# Designing a minibinder against a Yersinia tail fiber assembly protein

A histidine sits just past the end of a β-strand in the target, a tail fiber assembly protein from Yersinia, offering a ring that can both pack and hydrogen bond. The site runs along that strand and into nearby loops rich in acidic residues.

Target sequence: MKIYSEPGSDIEYVIHTETFDVPEHWVEMKEPRPDEPAYATQEGVWQLGISAAAKARLLSDALSQRARLISEASNKIDTLKDRIDAGQERMEELRGWQAYRIALDDIDINKAPDIDWPNIPAIVD

Starting minibinder, 71 residues: SRVSPEERERRIRRAIREAVELARRLAERRFPGAENLTIEVDSRFGPNGEVLELPVVVSAPDGTVLLELDQ

In silico complex, binder last:
Amino acid sequence: MKIYSEPGSDIEYVIHTETFDVPEHWVEMKEPRPDEPAYATQEGVWQLGISAAAKARLLSDALSQRARLISEASNKIDTLKDRIDAGQERMEELRGWQAYRIALDDIDINKAPDIDWPNIPAIVD
Amino acid sequence: SRVSPEERERRIRRAIREAVELARRLAERRFPGAENLTIEVDSRFGPNGEVLELPVVVSAPDGTVLLELDQ
């Protein structure tokens, strides 16, 4: 029985067979993963703490959310500009959505998951 | 008819790799964001590298079995 992981990963692979084609980037672990949160290092040692993979996932999730919210705000802004061009009184709503999009762009994404997401503007009919 | 020892080993390696990859994909689909998983593989193969048993178990840190696969 041998134990493997990937550097930066919290996944533990327990392989009982002698004939196993170990992926090149895997490392053989010296000990089983501890009960506390831990991740593998290049040296085959479990380091206590949140994994680099978990940090990367949290950051990736935050980037995706910001991109989605910015896209939705941009669509709303474009529509509001068209309505204003058609003579509707929508300038205050437009400025609210523009301020929201600016706030999203100003987010320090590296603070994920501790991000203070701006409130979506109220819909005005 | 028997295959060469090299061919047998190649078949065994392929079977184990495919089973590990499948288990990892299923765990990600069924339990997205799960942390500290253990993927455990045991096996038994015939003289030509046929899969006789290939259990793959995915478990949580507390030992709870999340997925169990056998080919």

All structures and effects described here come from computation, not from experiment.

In the starting model, the binder's first strand pairs with the target strand leading to that histidine, H16. The binder's first helix lies against target Y13, T17, T19, F20 and D21, while the loop before its strand meets target D10, R33 and R57. Each step makes replacements in the best binder so far, the incumbent, and is judged against it.

## Step 1: R13→Y and I39→Y

With R13→Y in the helix and I39→Y in the strand, predicted affinity stays about the same. The tyrosine at binder position 13 still touches target D21 and also reaches V22 and P23. Binder Y39 keeps the isoleucine's contacts with target I11 and Y13 and its backbone hydrogen bonds to target E12 and V14. Both positions seem to have room for a ring, but the starting design remains the incumbent.

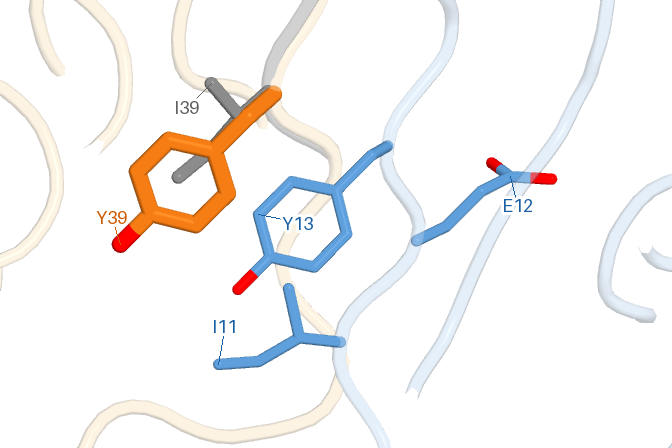
I39→Y beside target I11, E12 and Y13, with the old side chain in gray, the new one in orange and target residues in blue. In every panel, a dashed line is a polar contact in that particular model; some don't hold up in repeat predictions, and the text doesn't count them.

## Step 2: E35→Q and E40→Y

The loop replacement E35→Q and the strand replacement E40→Y leave the modelled interaction essentially unchanged. Neutral Q35 gives up the salt bridge to target R57. Binder Y40 still rests against target V14 and H16 but loses the hydrogen bond to the histidine. Neither polar contact appears essential here, and neither replacement is kept.

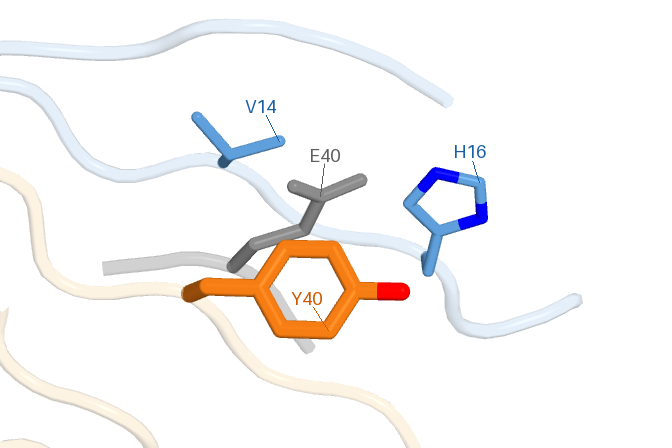
E40→Y next to target V14 and H16.

## Step 3: L37→M and V41→G

Combining L37→M in the loop with V41→G in the strand brings a large predicted loss. In the incumbent, binder L37 bonds backbone to backbone with target E12, and V41 does so with target V14 and H16 while leaning on I15. The variant cannot be placed reliably on the target and is dropped. Glycine removes side-chain packing and favors strands poorly, a plausible cause, though the methionine may contribute.

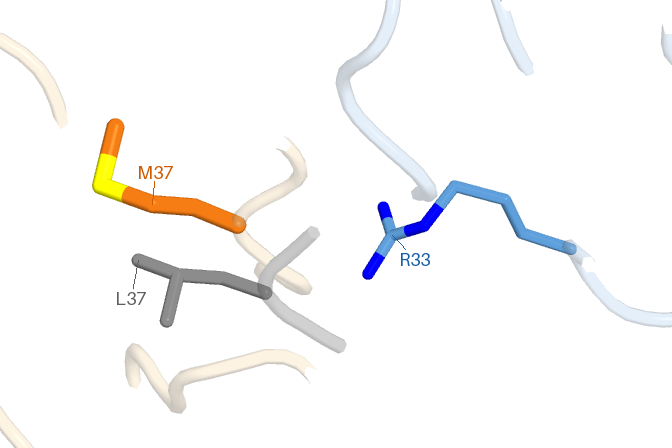
L37→M with target R33.

## Step 4: T38→V and E40→K

The strand replacements T38→V and E40→K are expected to reduce affinity. Valine resembles threonine in shape but lacks its hydroxyl, so binder V38 touches target E12 and R33 without the former hydrogen bonds. Binder K40 stays against target V14 but loses H16 altogether. These losses together may explain the result, and the incumbent stands.

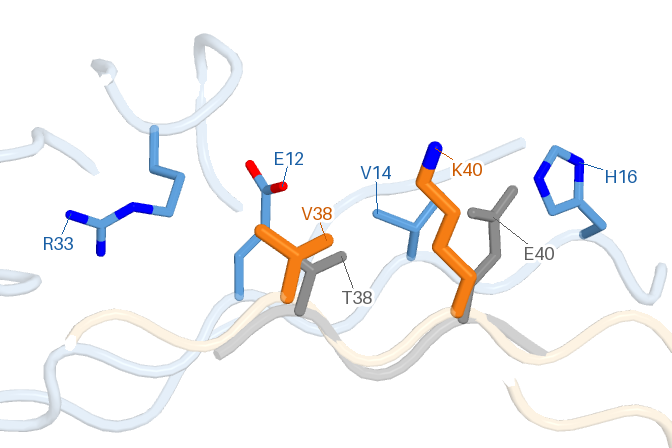
T38→V and E40→K among target E12, V14, H16 and R33.

## Step 5: R8→Y and E9→R

When the helix takes R8→Y and E9→R, predicted affinity rises. Binder E9 lay against target T19, whereas R9 forms a salt bridge with target D21. Position 8 has no lasting target contact before or after. Reversing the charge near an aspartate is the likelier explanation, although the replacements are not tested apart. Both are carried forward in the new incumbent.

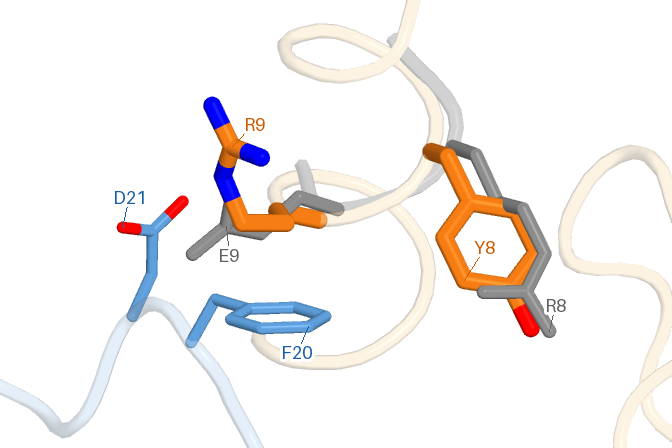
E9→R and R8→Y with target F20 and D21, the old binder laid onto the new pose.

## Step 6: T38→N and P61→R

With T38→N in the strand and P61→R in a later loop, the modelled interaction gets weaker. Binder N38 loses the threonine's hydrogen bond to target E12 and only grazes the surface. Binder R61 reaches target P37, where the proline had just brushed target D35. Asparagine is polar but less suited to strands, so polarity alone may not suffice at position 38. The pair is set aside.

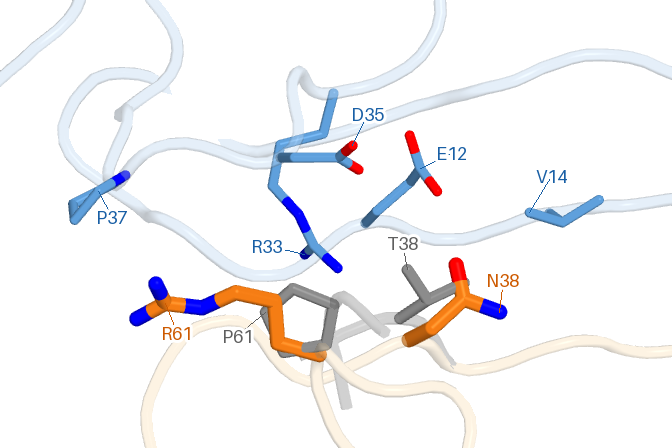
T38→N and P61→R with target E12, V14, R33, D35 and P37.

## Step 7: R13→I and V41→Y

After R13→I in the helix and V41→Y in the strand, predicted affinity falls sharply. Binder I13 still meets target D21 and P23, and Y41 keeps the backbone pairing and the contact with target I15. These contacts do not explain the drop. Binder N36 and T38 do lose some of theirs, so the bulky ring may disturb how the strand sits. Neither replacement is retained.

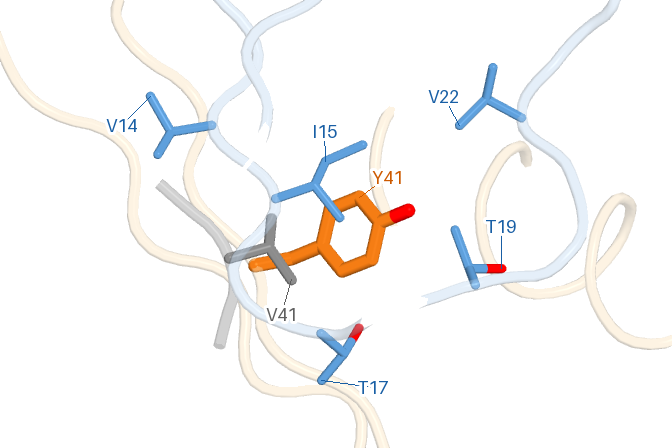
V41→Y amid target V14, I15, T17, T19 and V22.

## Step 8: R9→Y and G33→E

R9→Y in the helix and G33→E in the loop give a predicted loss. Binder Y9 lies against target T19, and the salt bridge to target D21 is gone. Binder E33 touches target R57 more fully than glycine did, but forms no salt bridge. The result fits the idea that position 9 benefits from positive charge, and the incumbent keeps its arginine.

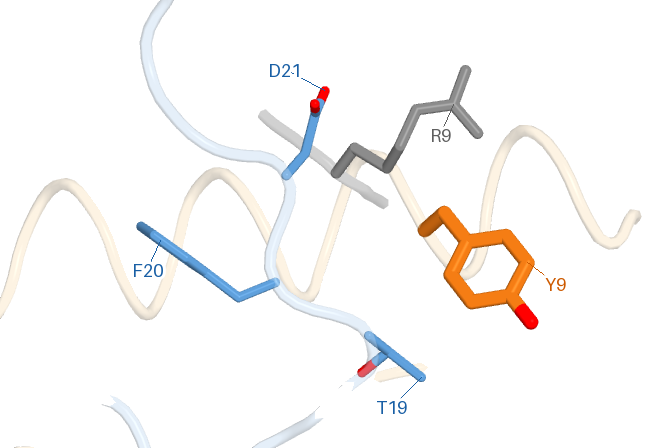
R9→Y near target T19, F20 and D21.

## Step 9: R24→T and V41→H

Pairing R24→T in the helix with V41→H in the strand is expected to reduce affinity greatly. The incumbent's R24 forms a salt bridge with target E6 and touches I11, a reach threonine probably cannot match. Histidine, meanwhile, puts a polar ring where valine met target I15. No trustworthy arrangement of the complex emerges, so either could be responsible, and both are discarded.

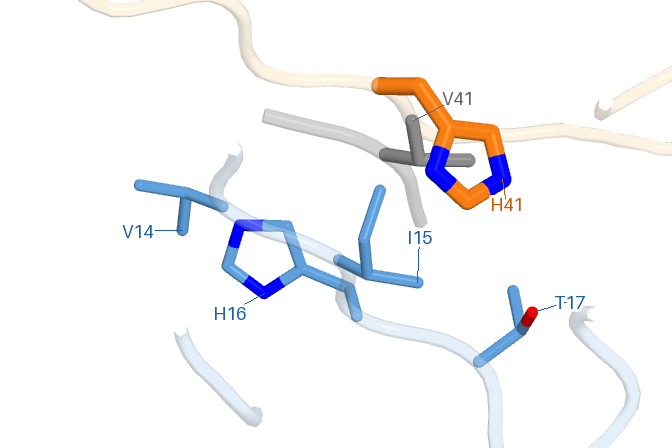
V41→H with target V14, I15, H16 and T17.

## Step 10: L37→R and T38→H

With L37→R and T38→H, where the loop enters the strand, the modelled interaction gets much weaker. Both original residues hydrogen bond to target E12, the leucine through its backbone. The variant's position is too uncertain for new contacts to be read. Side chains can influence a backbone bond by shaping the local fold, which may matter here. The incumbent is unchanged.

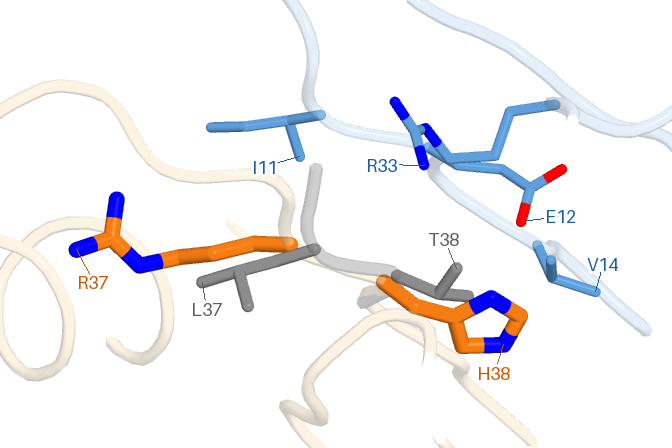
L37→R and T38→H beside target I11, E12, V14 and R33.

## Step 11: N36→K and T38→L

N36→K in the loop and T38→L in the strand produce a steep predicted loss. Binder N36 had hydrogen bonded to target D10, R33 and A38, and T38 to target E12. The model finds no dependable placement for the variant, which is not kept. Leucine cannot supply the threonine's hydroxyl, echoing step 4, but the lysine's share is unknown.

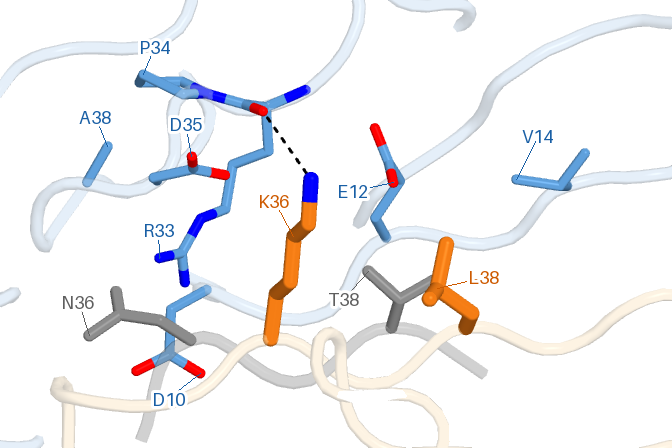
N36→K and T38→L with target D10, E12, V14, R33, P34, D35 and A38.

## Step 12: E35→G and S43→M

E35→G and S43→M, in the loops flanking the strand, leave predicted affinity about level. Glycine removes a negative charge that sat close to target D10. Binder M43 hydrogen bonds to target T17 through its backbone, in place of the serine's bond. Small effects may cancel, or both may be minor. The incumbent stays.

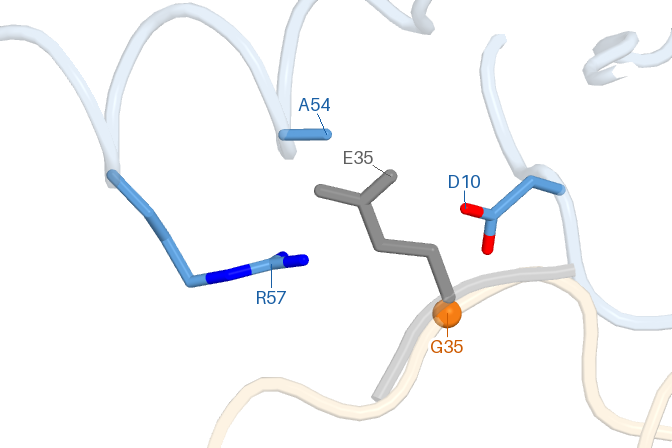
E35→G near target D10, A54 and R57.

## Step 13: L37→N and E40→D

Once L37→N enters the loop and E40→D the strand, predicted affinity falls. The binder adopts a different pose, in which neither new residue holds a consistent contact. Position 37 loses its backbone pairing with target E12, and position 40 leaves target V14 and H16. Keeping the negative charge is not enough to preserve the arrangement in this pair, which is dropped.

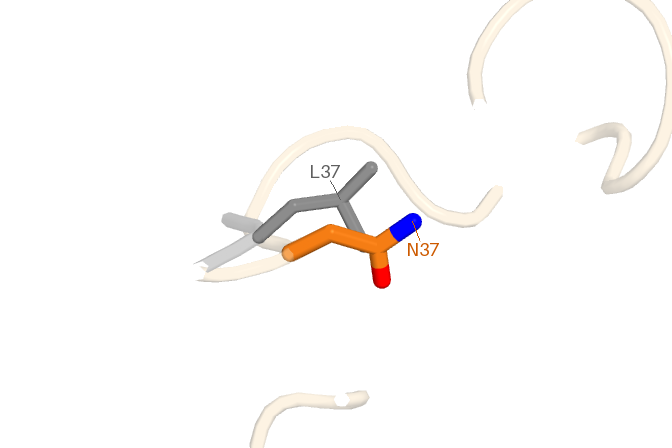
L37→N, with the old binder laid onto the new pose and no target residue close enough to draw.

## Step 14: E40→Y and S43→H

E40→Y in the strand, now with S43→H just beyond it, makes the modelled interaction far weaker. Binder Y40 touches target V14 but no longer H16. Binder H43 bonds to the backbone of target H16, giving up the serine's bond to T17. Since Y40 is tolerated in step 2, suspicion falls on the new histidine, or on crowding between the rings. Neither is adopted.

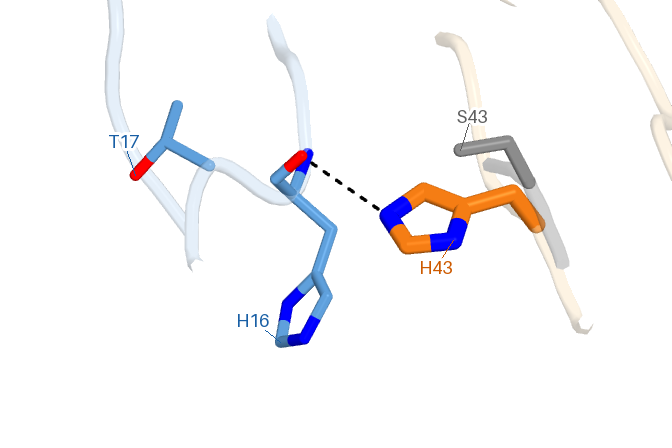
S43→H next to target H16 and T17.

## Step 15: N36→S and D42→A

Trimming the loop with N36→S and the strand with D42→A yields no clear predicted change. Binder S36 gains a side-chain hydrogen bond to target D10, perhaps offsetting lost contacts with target P37 and A38. Binder A42 only skims target H16, suggesting that the aspartate's contact there matters little. The incumbent holds.

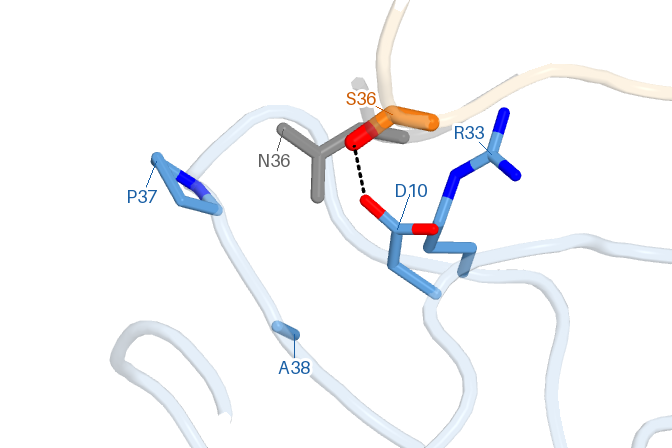
N36→S among target D10, R33, P37 and A38.

## Step 16: R13→G and N36→R

Together, R13→G in the helix and N36→R in the loop are expected to enhance affinity. Binder R36 hydrogen bonds to the backbone of target P34 and D35, where asparagine had bonded to A38, despite lying near the like charge of target R33. Binder G13 gives up most contact with target D21 and P23, but R9 gains a backbone bond to target D21 and binder I12 meets target F20. Arginine's reach may help, and glycine may let the helix settle closer. Their contributions cannot be separated, and both join the incumbent.

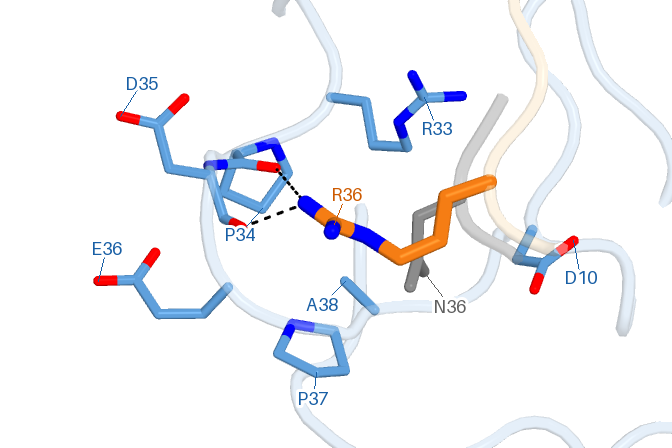
N36→R with target D10, R33, P34, D35, E36, P37 and A38.

## Step 17: R36→M and I39→L

With R36→M in the loop and I39→L in the strand, predicted affinity holds roughly steady. Binder M36 loses the hydrogen bonds to target P34 and D35 but lies against target D10, R33, E36 and P37. Binder L39 keeps the strand pairing and target Y13 while losing I11. Packing and relief of charge repulsion may compensate for the lost contacts. The incumbent is retained.

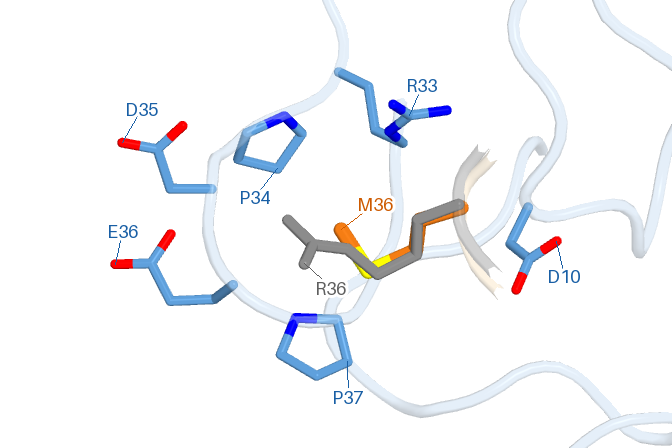
R36→M with target D10, R33, P34, D35, E36 and P37.

## The final design

The best design is the incumbent from step 16, carrying R8→Y, E9→R, R13→G and N36→R. It shows a large predicted gain over the start, and its interface is modelled with confidence.

Final sequence: SRVSPEEYRRRIGRAIREAVELARRLAERRFPGAERLTIEVDSRFGPNGEVLELPVVVSAPDGTVLLELDQ

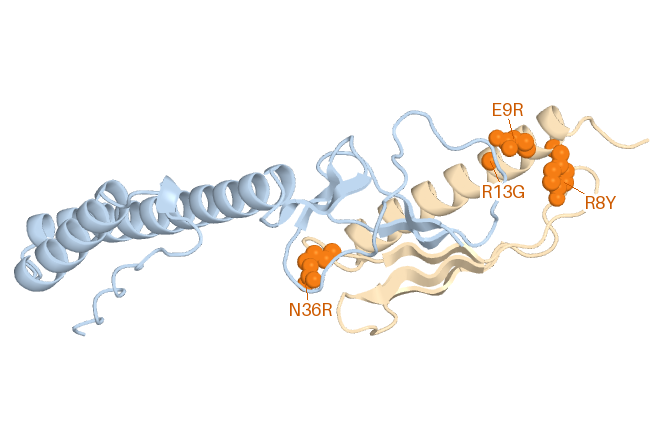
The whole final complex, with the target in pale blue, the binder in pale orange and side chains that differ from the start as orange spheres.

## What this target wants from a binder

The predictions favor backbone pairing of binder positions 37, 39 and 41 with target E12, V14 and H16. Along this stretch they prefer leucine at 37, threonine at 38 to hydrogen bond with target E12, and a compact, β-branched valine at 41 against target I15. Every variant altering one of these residues fares worse, although each carries a second replacement. Position 39 accepts isoleucine, leucine or tyrosine against target Y13.

Around this core, the models favor a positive side chain at binder position 9 for target D21, and glycine at 13 together with a long side chain at 36, where arginine and methionine both appear to serve. The final helix also sets hydrophobic I12 and I16 against target F20, V20 against target Y13 and W26, and R24 against target E6.

The predictions argue against glycine or rings at binder position 41, polar residues at 37, giving up threonine at 38, and placing rings at both 40 and 43 beside the target's histidine.